Mutating a nanobody against Neisseria RodA

The target is a sequence listed as rod shape-determining protein RodA from Neisseria, possibly a single domain of it: MKITENHIDEATSFFSSSQGILHIGEQTYSEPICWQDGKVSIIPQTTIEELNEQIFISAIETAENRPEVIIIGTGAKQKFLHPKIAAALSAYGIGFECMNTASACRTLVLLQGEGRNTWAWLWP

The starting binder is a nanobody (VHH): QVQLVESGGGLVQAGGSLRLSCTASGRTFSLLTMAWFRQAPGKEREFLATVLWSDGTTYYMDSVKGRFTISRDKGKNTVYLQMDSLKPEDTAVYYCTARFRDDPSKKYWGQGTQVTVSS

The site is mostly helical. It offers the target's nonpolar I57 and A91, aromatic Y92, polar Q54, S58 and T62, and acidic E53 and E61, with R66 on a loop. Both chains are numbered sequentially, without an antibody numbering scheme. All structures and binding changes here are computed by a model, not measured. Each mutant is compared with the parent sequence, meaning the best design so far, and all mutations are in the binder.

The binder's T50, in CDR2, grazes target I57, E61 and Y92, while R99, in CDR3, forms a salt bridge with E61 and rests on Y92. What does T50A/R99K do to binding? It strengthens predicted binding, and this mutant becomes the parent sequence. A50 and K99 make only faint contacts, but their neighbors resettle. Binder F37, L52 and Y59 gain packing on target T62, A91 and A88, respectively, while binder L32, F47 and Y59 lose it on A91, T62 and Q54. The gain may come from this rearrangement, and neither mutation can be credited alone.

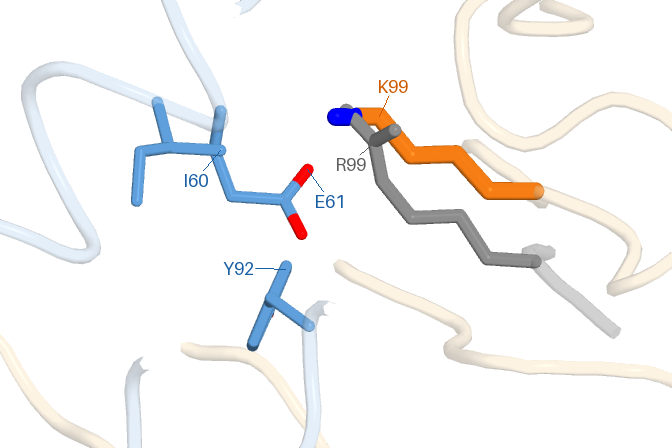
R99K is shown near target I60, E61 and Y92, with the old side chain gray, the new one orange and target residues blue. The close-ups each come from a single predicted structure, whose polar contacts are dashed; the discussion ignores those that don't recur across predictions.

Binder L32, in CDR1, brushes target A91, L52 in CDR2 sits against it, and K99 only just reaches target I60 and E61. Can you say whether L32S/L52I/K99R raises binding? It does in the model, and all three mutations are carried forward. S32 hydrogen-bonds to the backbone of A91, and I52 keeps the packing there. The restored R99 lies on Y92, though near the like charge of target R66, and binder T33 and P104 gain packing on A91 and Y92, respectively. Serine's hydroxyl and arginine's flat end, well suited to an aromatic ring, may both contribute.

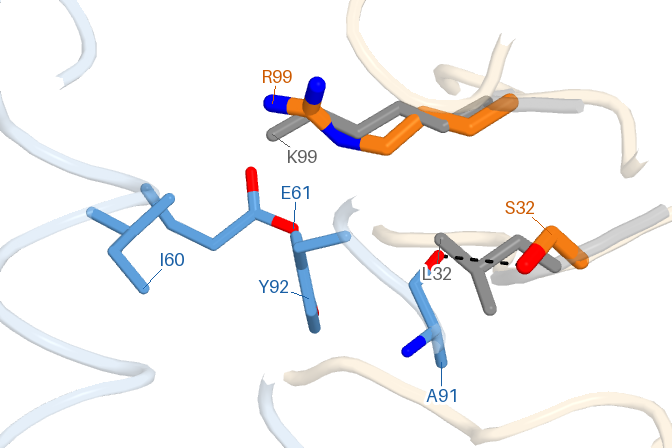
K99R and L32S are shown with target I60, E61, A91 and Y92, the old binder laid onto the new pose.

Binder S32 holds that backbone hydrogen bond, and Y59, in CDR2, lies across target E53, Q54 and I57. Does S32W/Y59L reduce the binder's affinity for the target? Yes, predicted affinity falls sharply, and the parent sequence stays. The mutant cannot be placed reliably, so its contacts are unknown. Tryptophan may be too bulky for the spot serine fills, but this pair alone cannot separate the two mutations.

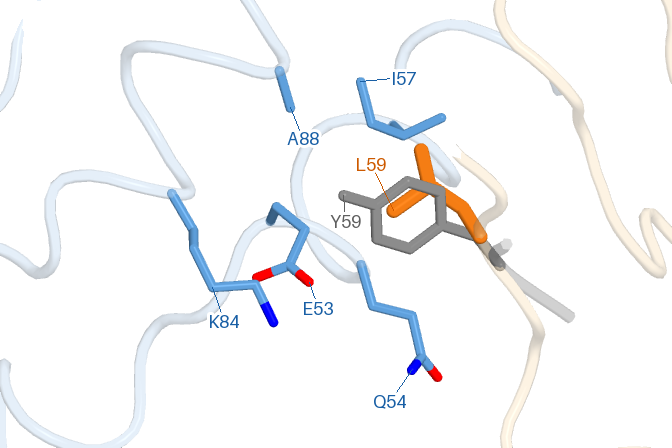
Y59L is shown with target E53, Q54, I57, K84 and A88.

In the binder's CDR3, R99 rests on target Y92, S105 meets target R66, and K106 has no lasting contact. What is the verdict on R99N/S105F/K106P? It is strongly detrimental to predicted binding and is dropped. No dependable binding geometry emerges. Shortening residue 99, adding a ring at 105 and constraining the backbone with proline could each disturb the loop.

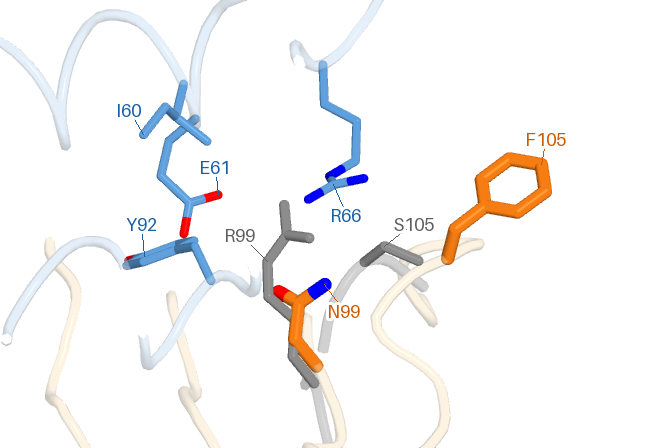
S105F and R99N are laid onto the earlier design's pose beside target I60, E61, R66 and Y92.

Binder T57, in CDR2, skims target K84, while R99 and S105 lean on target Y92 and R66. What does T57R/R99M/S105R do to binding? It weakens computed binding and is not kept. M99 packs against R66 and Y92, but the new arginines make only glancing contacts. Binder P104 loses its packing on Y92, and binder K107 moves against R66. That lost packing and the meeting of positive charges may explain the decline.

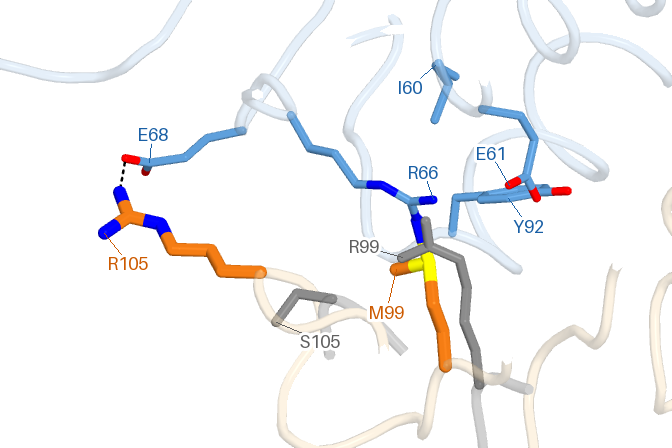
R99M and S105R are shown with target I60, E61, R66, E68 and Y92.

Binder T57 has only its light touch on target K84. Would you say T57I raises binding? It doesn't; predicted binding is about flat, and the parent sequence stands. I57 of the binder finds no consistent partner, suggesting that extra nonpolar surface has little to work with here.

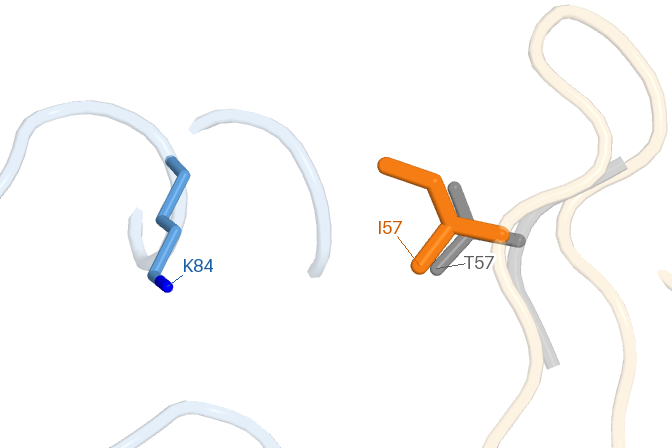
T57I is shown with target K84.

Binder P104, in CDR3, sits against target Y92 and G93. Does P104V reduce affinity? No, modelled affinity seems steady, and proline is retained. Valine still packs against Y92, though no longer against G93. A compact nonpolar group beside the tyrosine may matter more than proline's rigid ring.

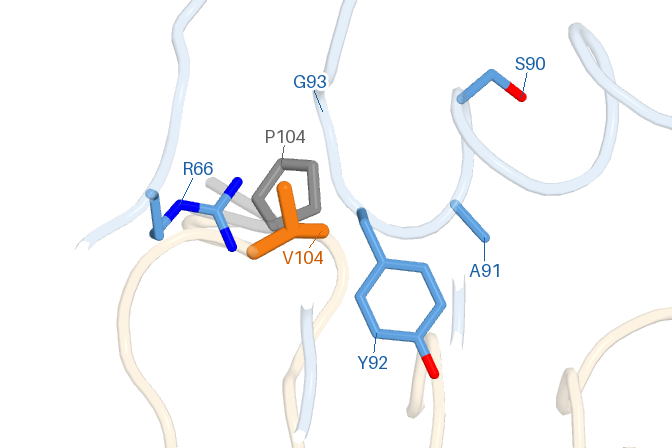
P104V is shown with target R66, S90, A91, Y92 and G93.

Binder S32 bonds to the backbone of target A91, R101 in CDR3 has no regular partner, and S105 touches target R66. What is the verdict on S32T/R101L/S105F? It is detrimental in the prediction, so the parent sequence remains. T32 keeps the hydrogen bond, L101 stays unengaged, and F105 still meets R66. These nearly unchanged contacts do not explain the loss.

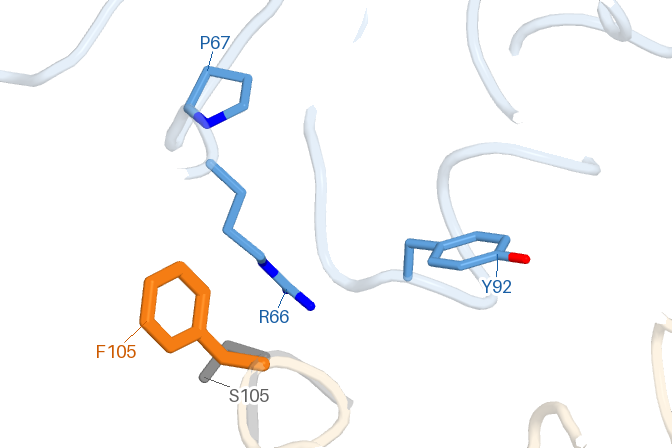
S105F is shown with target R66, P67 and Y92.

Binder T33, in CDR1, fits against target A91 and Y92, and R99 also covers Y92. What does T33Q/R99N do to binding? It greatly weakens predicted binding and is discarded. The binder shifts, leaving Q33 on Y92 and N99 scarcely reaching target E61 and R66. The S32 hydrogen bond disappears, as does the packing of binder Y59 on Q54 and P104 on Y92. A longer residue at 33, a shorter one at 99, or both probably upset the fit around A91 and Y92.

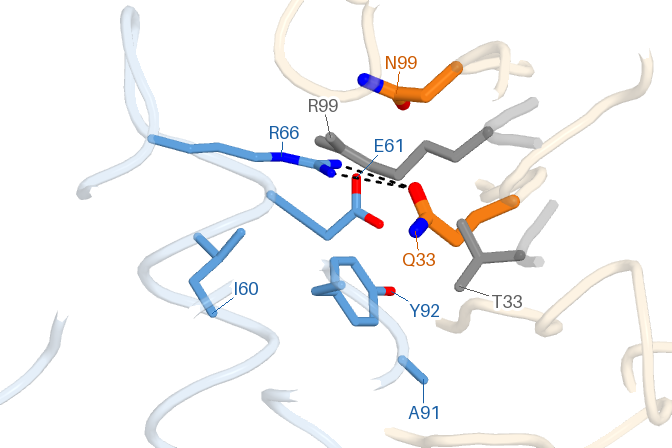
T33Q and R99N are shown with target I60, E61, R66, A91 and Y92.

Binder S105 lies against target R66. Can you say whether S105F alone raises binding? It doesn't; it lowers predicted binding, and serine stays. Phenylalanine packs against both R66 and target G93, so more contact need not mean a better design. A large hydrophobic ring may suit this charged loop poorly. This mutation could also account for the decline with S32T/R101L/S105F.

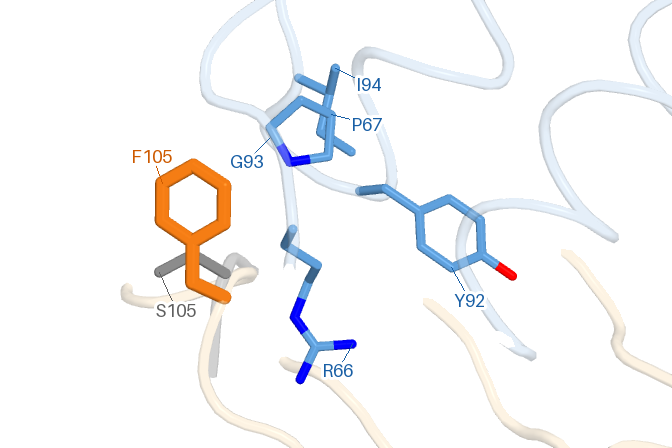
S105F is shown with target R66, P67, Y92, G93 and I94.

Binder T33 contacts target A91 and Y92, R99 contacts Y92, and S105 contacts R66. Does T33S/R99K/S105I reduce affinity? Yes, computed affinity drops steeply, and the mutant is set aside. The model finds no trustworthy placement from which to read contacts. Lysine at 99 was part of an earlier improvement, so the cause may lie in the lost methyl group at 33, the added bulk at 105, or lysine's changed surroundings.

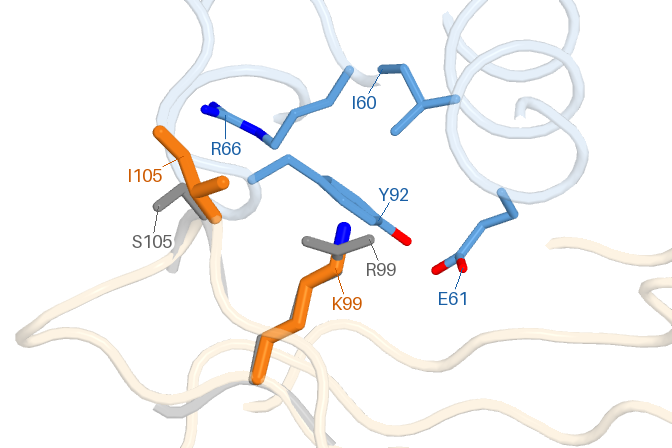
R99K and S105I are laid onto the earlier design's pose beside target I60, E61, R66 and Y92.

Binder Y59 spans target E53, Q54 and I57. What is the verdict on Y59L alone? It is neutral for predicted binding, and the parent sequence is unchanged. Leucine keeps Q54 and I57 while giving up E53, so the aromatic ring and hydroxyl appear dispensable. This points to S32W, alone or in combination, as the likely problem in S32W/Y59L.

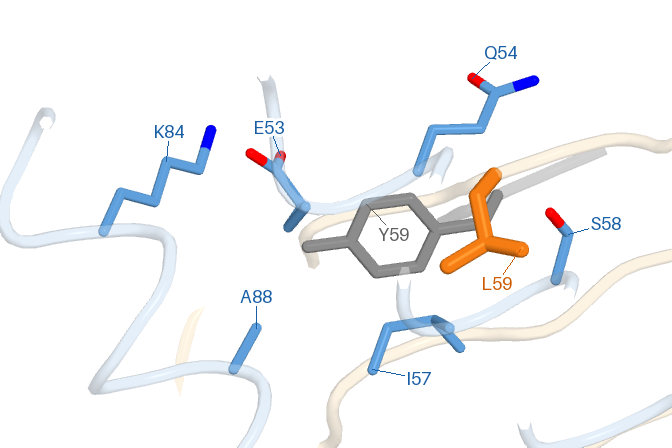
Y59L is shown with target E53, Q54, I57, S58, K84 and A88.

Binder A35, at the end of CDR1, makes marginal contact with target E61. What does A35M do to binding? It severely weakens modelled binding, and alanine is kept. The predicted complex is too uncertain to assign contacts. Methionine may crowd the space around E61 or disturb the nanobody's own packing. A residue with little contact can still need to be small.

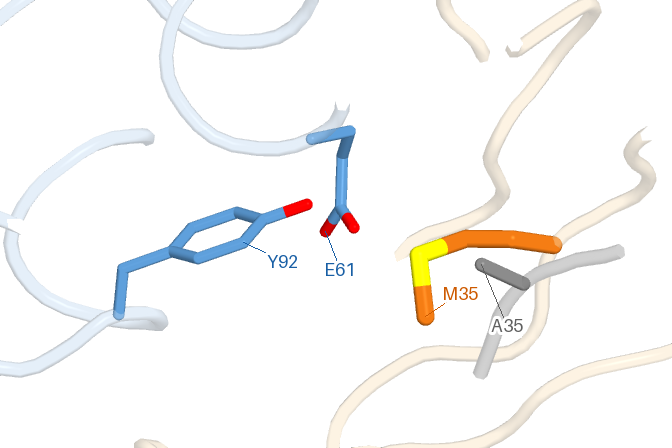
A35M is shown with target E61 and Y92.

Binder Y59 still rests on target E53, Q54 and I57. Would you say Y59V raises binding? It does in the prediction, and this mutant becomes the parent sequence. Valine holds Q54 and I57, while binder I52, T57 and M61 gain packing on target I57, E53 and T62, respectively. Since leucine was neutral, removing the ring seems insufficient. The shorter valine may let neighboring residues settle closer to the target helix.

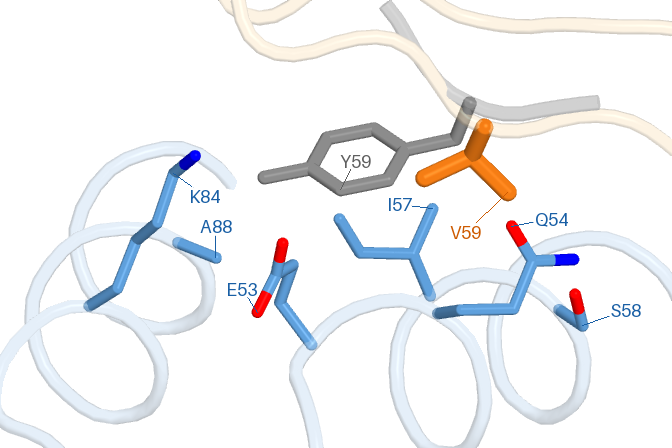
Y59V is shown with target E53, Q54, I57, S58, K84 and A88.

Binder K107, in CDR3, forms a salt bridge with target E61. Does K107V reduce affinity? Yes, predicted affinity decreases, so lysine stays. Valine has no persistent contact with the target. Short and uncharged, it cannot pair with the glutamate, which probably accounts for the loss.

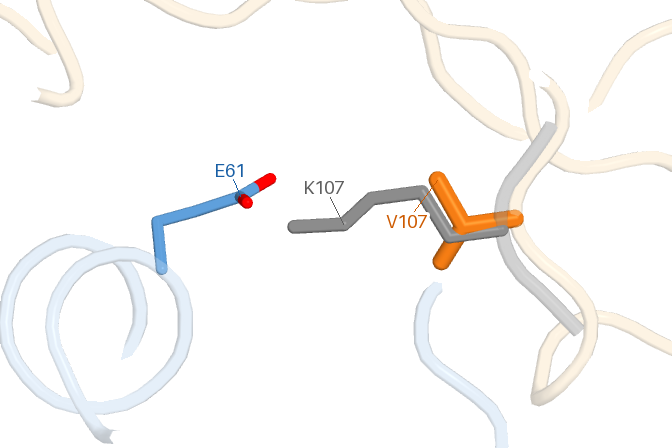
K107V is shown with target E61.

Binder V59 nestles against target Q54 and I57, and K107 pairs with target E61. What is the verdict on V59I/K107N? It is strongly detrimental to computed binding, and neither mutation is kept. The mutant has no reliable docking arrangement. Asparagine cannot make the salt bridge, and isoleucine's extra carbon may spoil the close fit at 59, but their shares of the loss are unknown.

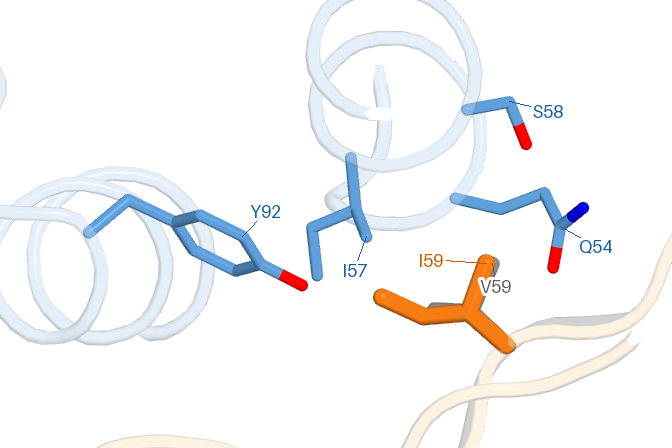
V59I is laid onto the earlier design's pose beside target Q54, I57, S58 and Y92.

The best design overall carries L32S/T50A/L52I/Y59V, with arginine restored at 99: QVQLVESGGGLVQAGGSLRLSCTASGRTFSLSTMAWFRQAPGKEREFLAAVIWSDGTTVYMDSVKGRFTISRDKGKNTVYLQMDSLKPEDTAVYYCTARFRDDPSKKYWGQGTQVTVSS

It is predicted to bind far better than the starting nanobody, and its interface is modelled with confidence. In that complex, binder T57 also hydrogen-bonds to target K84, and the backbone of binder Y60 to target Q54.

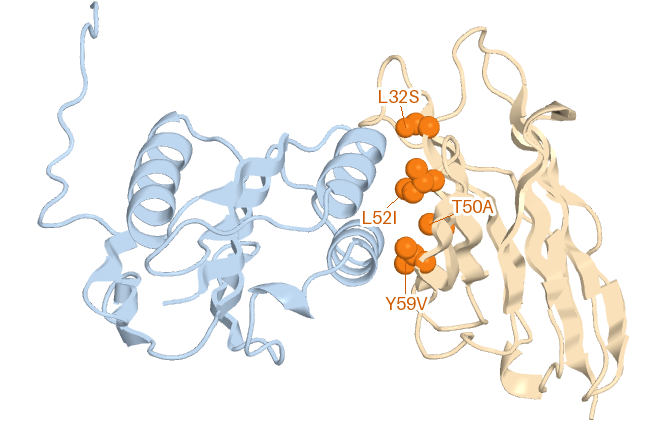
The whole final complex is shown with the target pale blue, the binder pale orange and side chains that differ from the start as orange spheres.

Around target A91 and Y92, the predictions favor a close fit from compact binder residues: a small hydrogen-bond donor at 32, threonine at 33, isoleucine at 52, and proline or valine at 104. Arginine at 99 covers Y92 despite the nearby R66. Positions 32, 33, 50, 52 and 99 changed only alongside others, so their individual preferences are less certain. At target E61, the predictions favor a lysine salt bridge from binder 107, with framework F37 and F47 packed alongside and alanines at 35 and 50. Against target Q54 and I57, they favor valine at binder 59 over leucine or tyrosine.

The predictions argue against removing the charge at binder 107, or placing methionine at 35 or phenylalanine at 105. With less certainty, they also discourage tryptophan at 32, glutamine at 33 and asparagine at 99. Overall, they favor small, closely fitting side chains around a preserved salt bridge to target E61.